Target, a carboxymuconolactone decarboxylase-like domain-containing protein from Bacilli: MSARFNLMKENAEVYATLGKLDTLGRESSIPKDLQELIKIYASSLNHCAFCIDMHTKEALENGETVQRVMGVNAWREAPFYTDKERVVLELVEEVTFIHQHGVSDAVYSELEKHYGEKEIGELYLLITTINAYNRLGVMSRLQPKVDK

Starting design, a 93-residue minibinder: NERIRELEKELEDNQEAYPLHQAFYGKAVVEYKVKKKAAEGAGGEEGERLMAEAEIFRKANVLEAARSIKFLAKTIADLKEDIAEEKEKAANQ

The predicted pose of the binder on its target:
């Protein structure tokens, strides 16, 4: 399987503009470990192999555990996440599958218990930006390197 | 060999992308320095406001372009390694 197109080459300014959103998310007030859980979970929900590989490696390099990385796909069953993290993971799911039921009042109310409006906007940015990258990666058939 | 051709096309695409993002970086660094100098020259409350704007610009433009260049450099290196490995496999068959 080979890549279909390369946005960094074909539309470099468009790619850079998406990259600005990503960089602003990385520089947000949201803790780095939570940012990586958001990206891994969304990438898993969207089946973006390239994004799963990249963000898993980044998280482990930054001190995340295999347990939390692997457990994120079953977070409801796992005791490895704080209440703040659990509400965000549910938000990731609802925003990623926005077409099914939108974002429920229950999830949004719980989110408000932990975050102010600025932080909610930063979560919105992180979730929507990773979803945009997931769609690019899957549509372009971006290939992760096979480790040795 | 179709796999080698696929990898070589990918390598070419990323090599063509690299100077484009280098240009973004160069332009961003120059513009950031201008913004920073203007902030330092203004001083006081206006200087503080301009410095905050320069910092946002640095994050969104200088840092972003640096990350893109780093990503491309690694991708190019990985593709070269993969191509060399595939060519060695083909030669041993």
């Amino acid at each position: 399987m080979s890549a279909r197109f390369n946005l960094m080459k074909e539309n470099a300014e468009v790619y850079a503009t998406l990259g600005k959103l990503d960089t602003l998310g990385r520089e947000s007030s949201i803790p780095k470990d939570l940012q990586e859980l958001i990206k891994i979970y969304a990438s898993s929900l969207n089946h973006c192999a390239f994004c799963i590989d990249m963000h898993t490696k980044e998280a482990l390099e930054n001190g995340e555990t295999v347990q939390r990385v692997m457990g994120v796909n079953a977070w409801r069953e796992a005791p490895f996440y704080t209440d703040k993290e659990r509400v965000v993971l549910e938000l990731v799911e609802e925003v990623t599958f926005i077409h099914q039921h939108g974002v429920s009042d229950a999830v949004y109310s719980e989110l408000e218990k932990h975050y102010g409006e600025k932080e909610i906007g930063e979560l919105y940015l992180l979730i929507t930006t990773i979803n945009a990258y997931n769609r690019l990666g899957v549509m372009s058939r971006l290939q992760p390197k096979v480790d040795k | 060999n179709e796999r080698i051709r696929e990898l070589e096309k990918e390598l070419e695409d990323n090599q063509e992308a690299y100077p484009l993002h280098q240009a973004f970086y160069g332009k961003a660094v120059v513009e950031y320095k201008v913004k920073k100098k203007a902030a330092e020259g203004a001083g006081g409350e206006e200087g503080e406001r301009l410095m905050a704007e320069a910092e946002i610009f640095r994050k969104a433009n200088v840092l972003e372009a640096a990350r893109s260049i780093k990503f491309l450099a690694k991708t190019i290196a990985d593709l070269k390694e993969d191509i060399a490995e595939e060519k060695e496999k083909a030669a041993n068959q």

The site is largely helical, running from target M8 to E27 and taking in F50, with loop residues such as N6, K145 and K148 at its edges. The binder's first helix lies against target M8 to A16. Its second crosses target K20 to E27, passes M8 and F50, and presents acidic side chains to K145 and K148. All structures and outcomes here come from a prediction model, with no binding measured.

The first mutant, E10H with L72S, is predicted to bind far more weakly than the starting design. Binder E10 only grazes target A3, while binder L72 rests against target M8. The mutant cannot be placed reliably, so the cause is uncertain, though serine would give up a hydrophobic contact with the methionine.

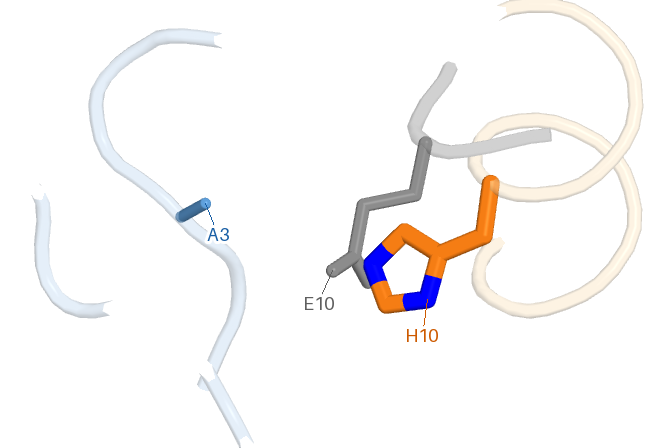
E10H beside target A3, with the old side chain gray, the new one orange and target residues blue. Here and below, any dashes link polar atoms that lie close in one sampled model; the text follows the consensus of the predictions, so the two can differ.

E10L with D78T also gives a large predicted loss, with no dependable pose. Both edits remove a negative charge, and binder D78 originally lies against target K145. Position 10 has changed in both mutants so far, so its light contact does not establish that it is free to vary.

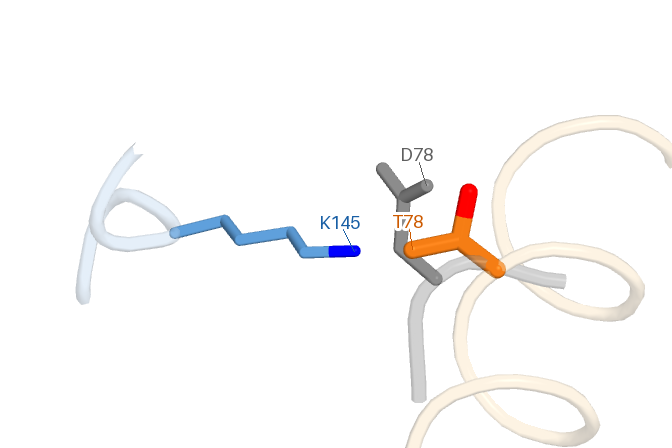
D78T and target K145.

With L63P and E64D, the modelled interaction gets weaker. Binder L63 covers target T23 and E27, whereas proline only brushes T23 and may distort the helix. Binder E64 spans target A16, G19 and K20, of which aspartate keeps only G19. Binder R67 gains a hydrogen bond to target T23, but binder E81 loses its salt bridge to target K145.

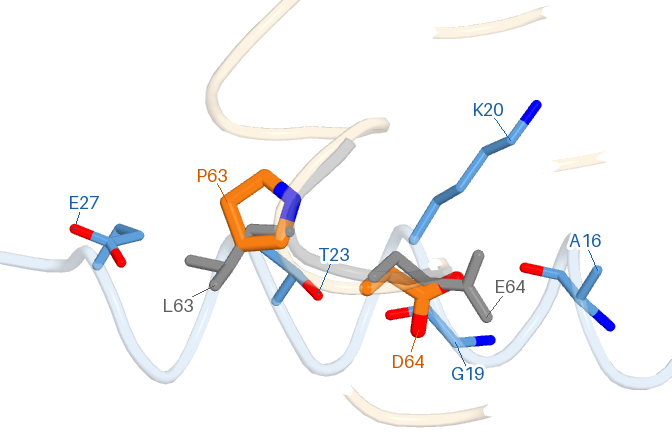
E64D and L63P near target A16, G19, K20, T23 and E27.

R67Q with L72I comes out behind in the prediction. Glutamine removes a positive charge beside target R26 but also most of the contact with it. Isoleucine still meets target M8, although binder H21 stops packing against that residue. Lost packing may outweigh the relief from repulsion.

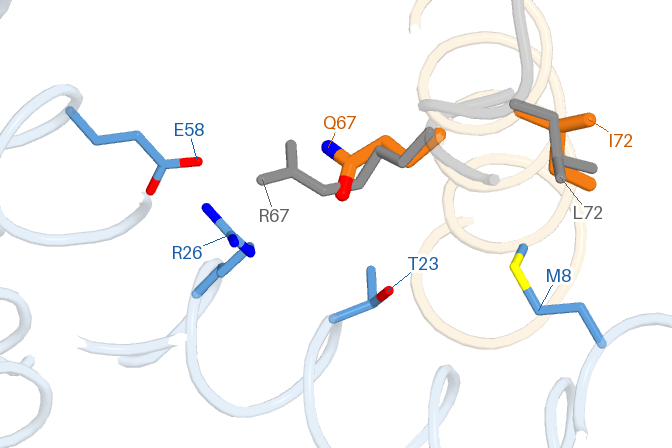
R67Q and L72I with target M8, T23, R26 and E58.

H21G with R67Q is predicted to bind much worse, and its placement is uncertain. Binder H21 hydrogen-bonds to the backbone of target M8 and lies against target M8 and A12, and glycine has no side chain to do either. The previous mutant shares R67Q and suffers less, which suggests that emptying position 21 is costly.

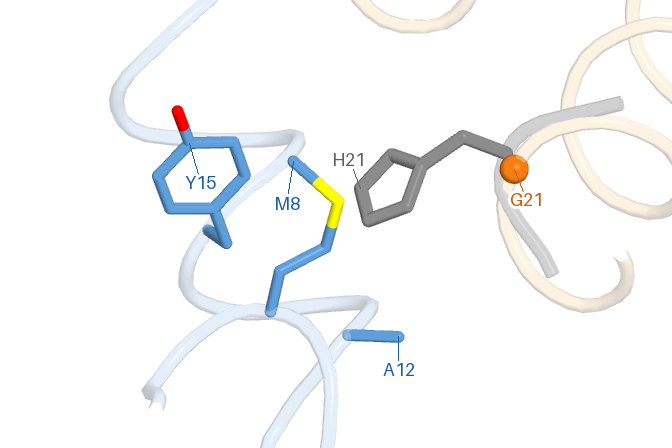
H21G facing target M8, A12 and Y15.

For E64K with E81R, the predicted loss is large and no trustworthy pose emerges. Binder E64 lies against target K20, and binder E81 forms salt bridges with target K145 and K148. Both reversals would put positive charge next to lysines, a plausible source of repulsion.

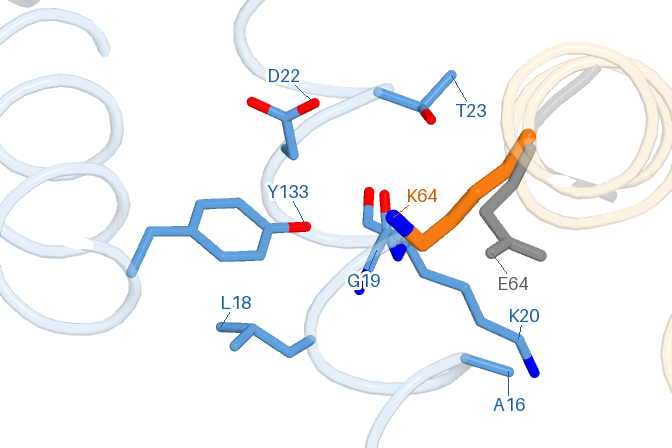
E64K, laid onto the earlier design's pose, near target A16, G19, K20 and T23.

E16Q with A60W falls far behind in the prediction, again without a reliable pose. Glutamine cannot keep the salt bridge from binder E16 to target K9. Binder A60 sits against target L24, where tryptophan may simply be too large.

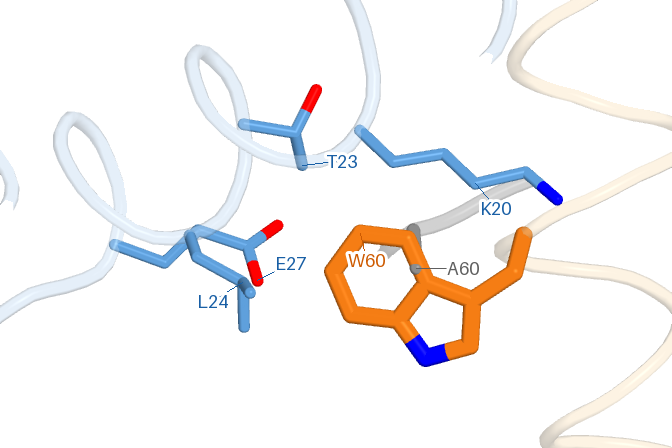
A60W among target K20, T23, L24 and E27.

E64Y with F71W is predicted to bind more weakly. Tyrosine keeps the contacts with target A16 and G19 but loses target K20. Tryptophan meets target M8 and F50, just as phenylalanine does, and binder E81 loses its salt bridge to target K145. The larger rings find no new partners.

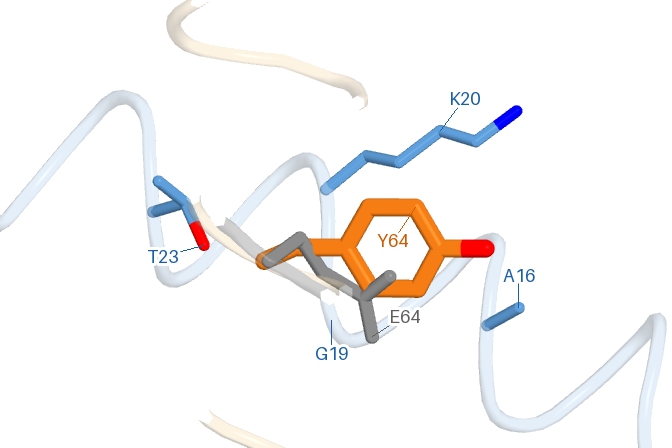
E64Y over target A16, G19, K20 and T23.

D13A with E85R leaves predicted binding about the same. Alanine keeps the contact with target N6 but drops the salt bridge to target K9. Arginine leans on target K148, trading a salt bridge for like charge near target K145 and K148, and binder E81 also loses its bridge to K148. Binder K9 no longer sits near target K9, which may offset some of this. The starting design remains the running best.

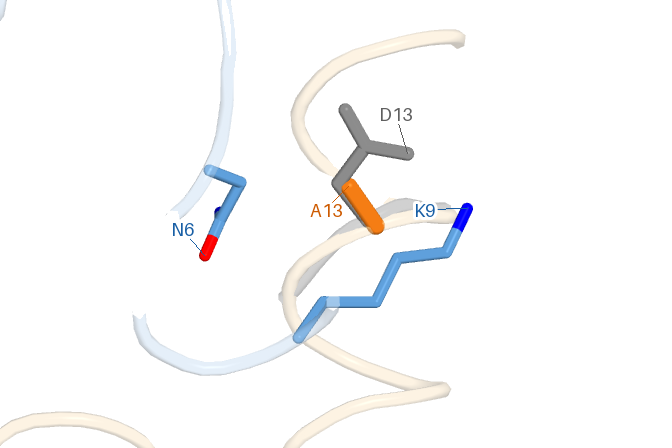
D13A beside target N6 and K9.

K59I with N61D is predicted to bind more tightly and becomes the running best. Binder K59 touches only target E27, while isoleucine also reaches target T23 and L24. At binder position 61, a hydrogen bond to target K20 becomes a salt bridge. Broader nonpolar contact and a complementary charge could each contribute.

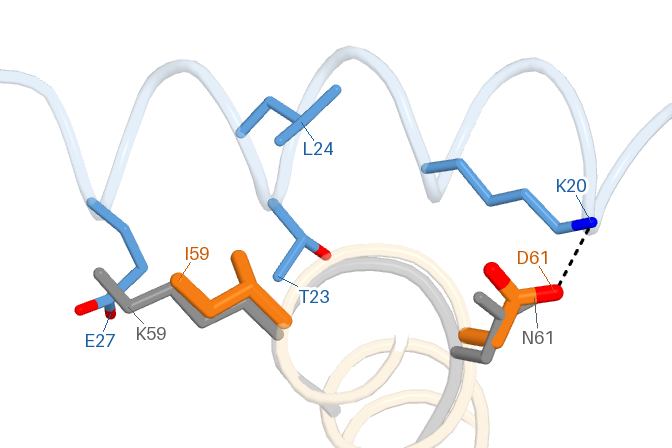
K59I and N61D with target K20, T23, L24 and E27.

L20K with H21F comes out level with the running best in the prediction and is not kept. Binder L20 rests on target K9 and A12; lysine keeps A12 and hydrogen-bonds to the K9 backbone. Phenylalanine gives up the histidine's hydrogen bond to target M8 but extends its packing from target M8 and A12 to Y15 and A16. These exchanges may cancel.

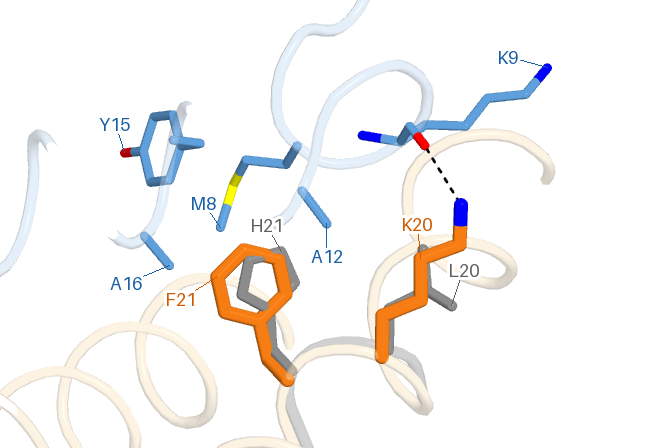
H21F and L20K against target M8, K9, A12, Y15 and A16.

L20K with E64G brings a predicted gain, and both edits carry forward. The lysine again bonds to the backbone of target K9. Glycine abandons the glutamate's packing and only skims target G19 and T23, yet the backbones of binder I59 and A60 now hydrogen-bond to T23. Binder H21 reaches target Y15, while binder L63 loses target E27. Removing the side chain at 64 may let the helices settle closer, though neither edit is tested alone.

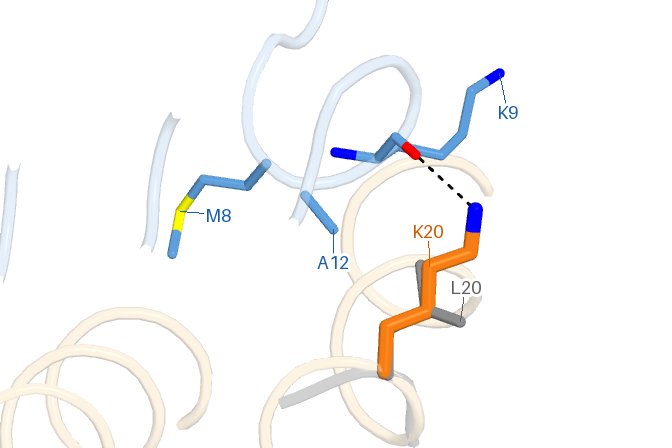
L20K beside target M8, K9 and A12.

The modelled interaction weakens with R67E and E85K. Binder R67 lies along target T23 and R26, and glutamate keeps only T23 despite its opposite charge to R26. Lysine at 85 loses the salt bridge to target K148 and sits near target K145. Since E85R was tolerated in another pairing, suspicion falls more on the lost arginine contact.

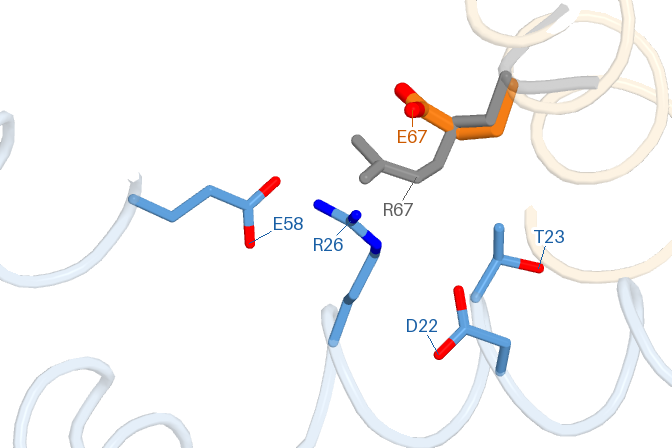
R67E near target D22, T23, R26 and E58.

H21F with I56T comes out ahead in the prediction and becomes the running best. Phenylalanine again trades the hydrogen bond for coverage of target M8, A12, Y15 and A16, a largely nonpolar patch suited to an aromatic ring. Binder position 56 only grazes target L24 before and after. The contacts do not settle why this pair gains when the earlier one containing H21F does not.

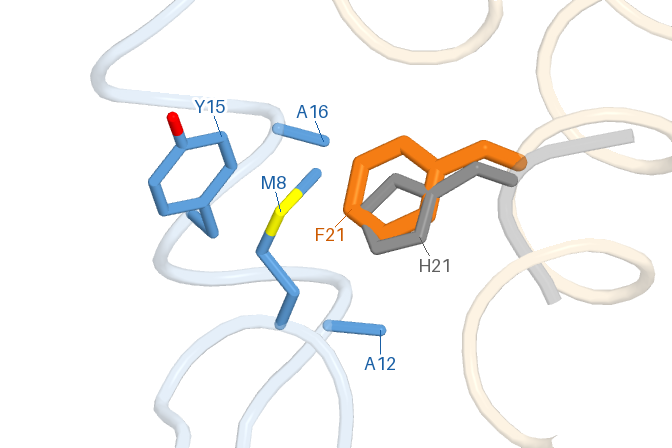
H21F against target M8, A12, Y15 and A16.

D61N with G64Q is predicted to bind worse. Asparagine reduces the salt bridge with target K20 to a hydrogen bond. Glutamine restores contact with target A16, G19 and K20, while binder R67 loses target T23. The result fits a preference for an acid at 61, little bulk at 64, or both.

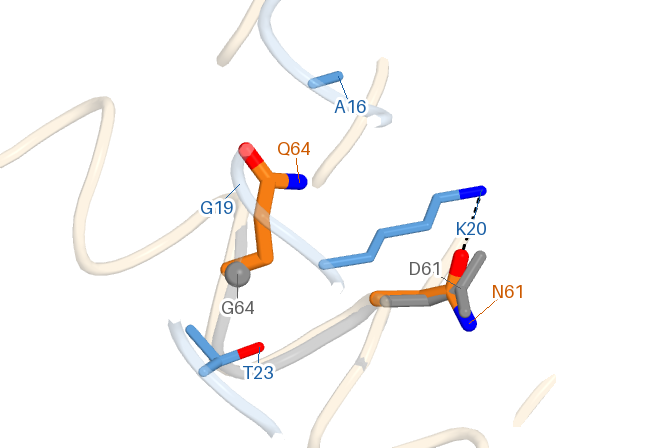
G64Q and D61N with target A16, G19, K20 and T23.

D82S with E85F makes little predicted difference and is not kept. Serine only brushes target K145 where aspartate forms a salt bridge, and phenylalanine loses the bridge to target K148 without finding a stable partner. The backbone hydrogen bond from binder I59 to target T23 also disappears. These edge salt bridges seem to contribute little.

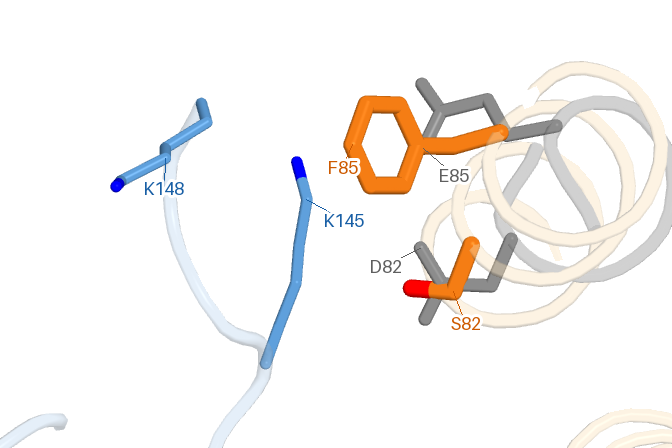
E85F and D82S near target K145 and K148.

The best design overall carries L20K, H21F, I56T, K59I, N61D and E64G. It is predicted to bind far better than the start, with a confidently modelled interface.

Final design: NERIRELEKELEDNQEAYPKFQAFYGKAVVEYKVKKKAAEGAGGEEGERLMAEAETFRIADVLGAARSIKFLAKTIADLKEDIAEEKEKAANQ

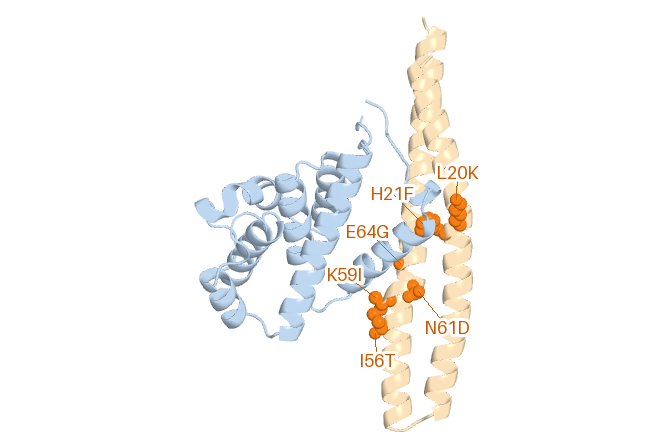
The final complex, with the target pale blue, the binder pale orange and the changed side chains as orange spheres.

The predictions favor nonpolar cover over target M8, A12, Y15 and A16, supplied by an aromatic ring at binder 21 alongside binder F24, F71 and L72. Binder K20 adds a hydrogen bond to the target backbone. Around target K20 to E27, they favor a close fit: isoleucine at binder 59, alanine at 60, an acid at 61 facing the target lysine, leucine at 63, glycine at 64 and arginine retained at 67.

Mutants with bulk at binder 60 or 64, proline at 63, glycine at 21 or a replacement for E10 all fare worse in the predictions. The acids at binder 16, 78 and 81 are also safest kept, while those at 13, 82 and 85 appear more negotiable. Because every edit comes paired with another, each single-position preference remains an inference.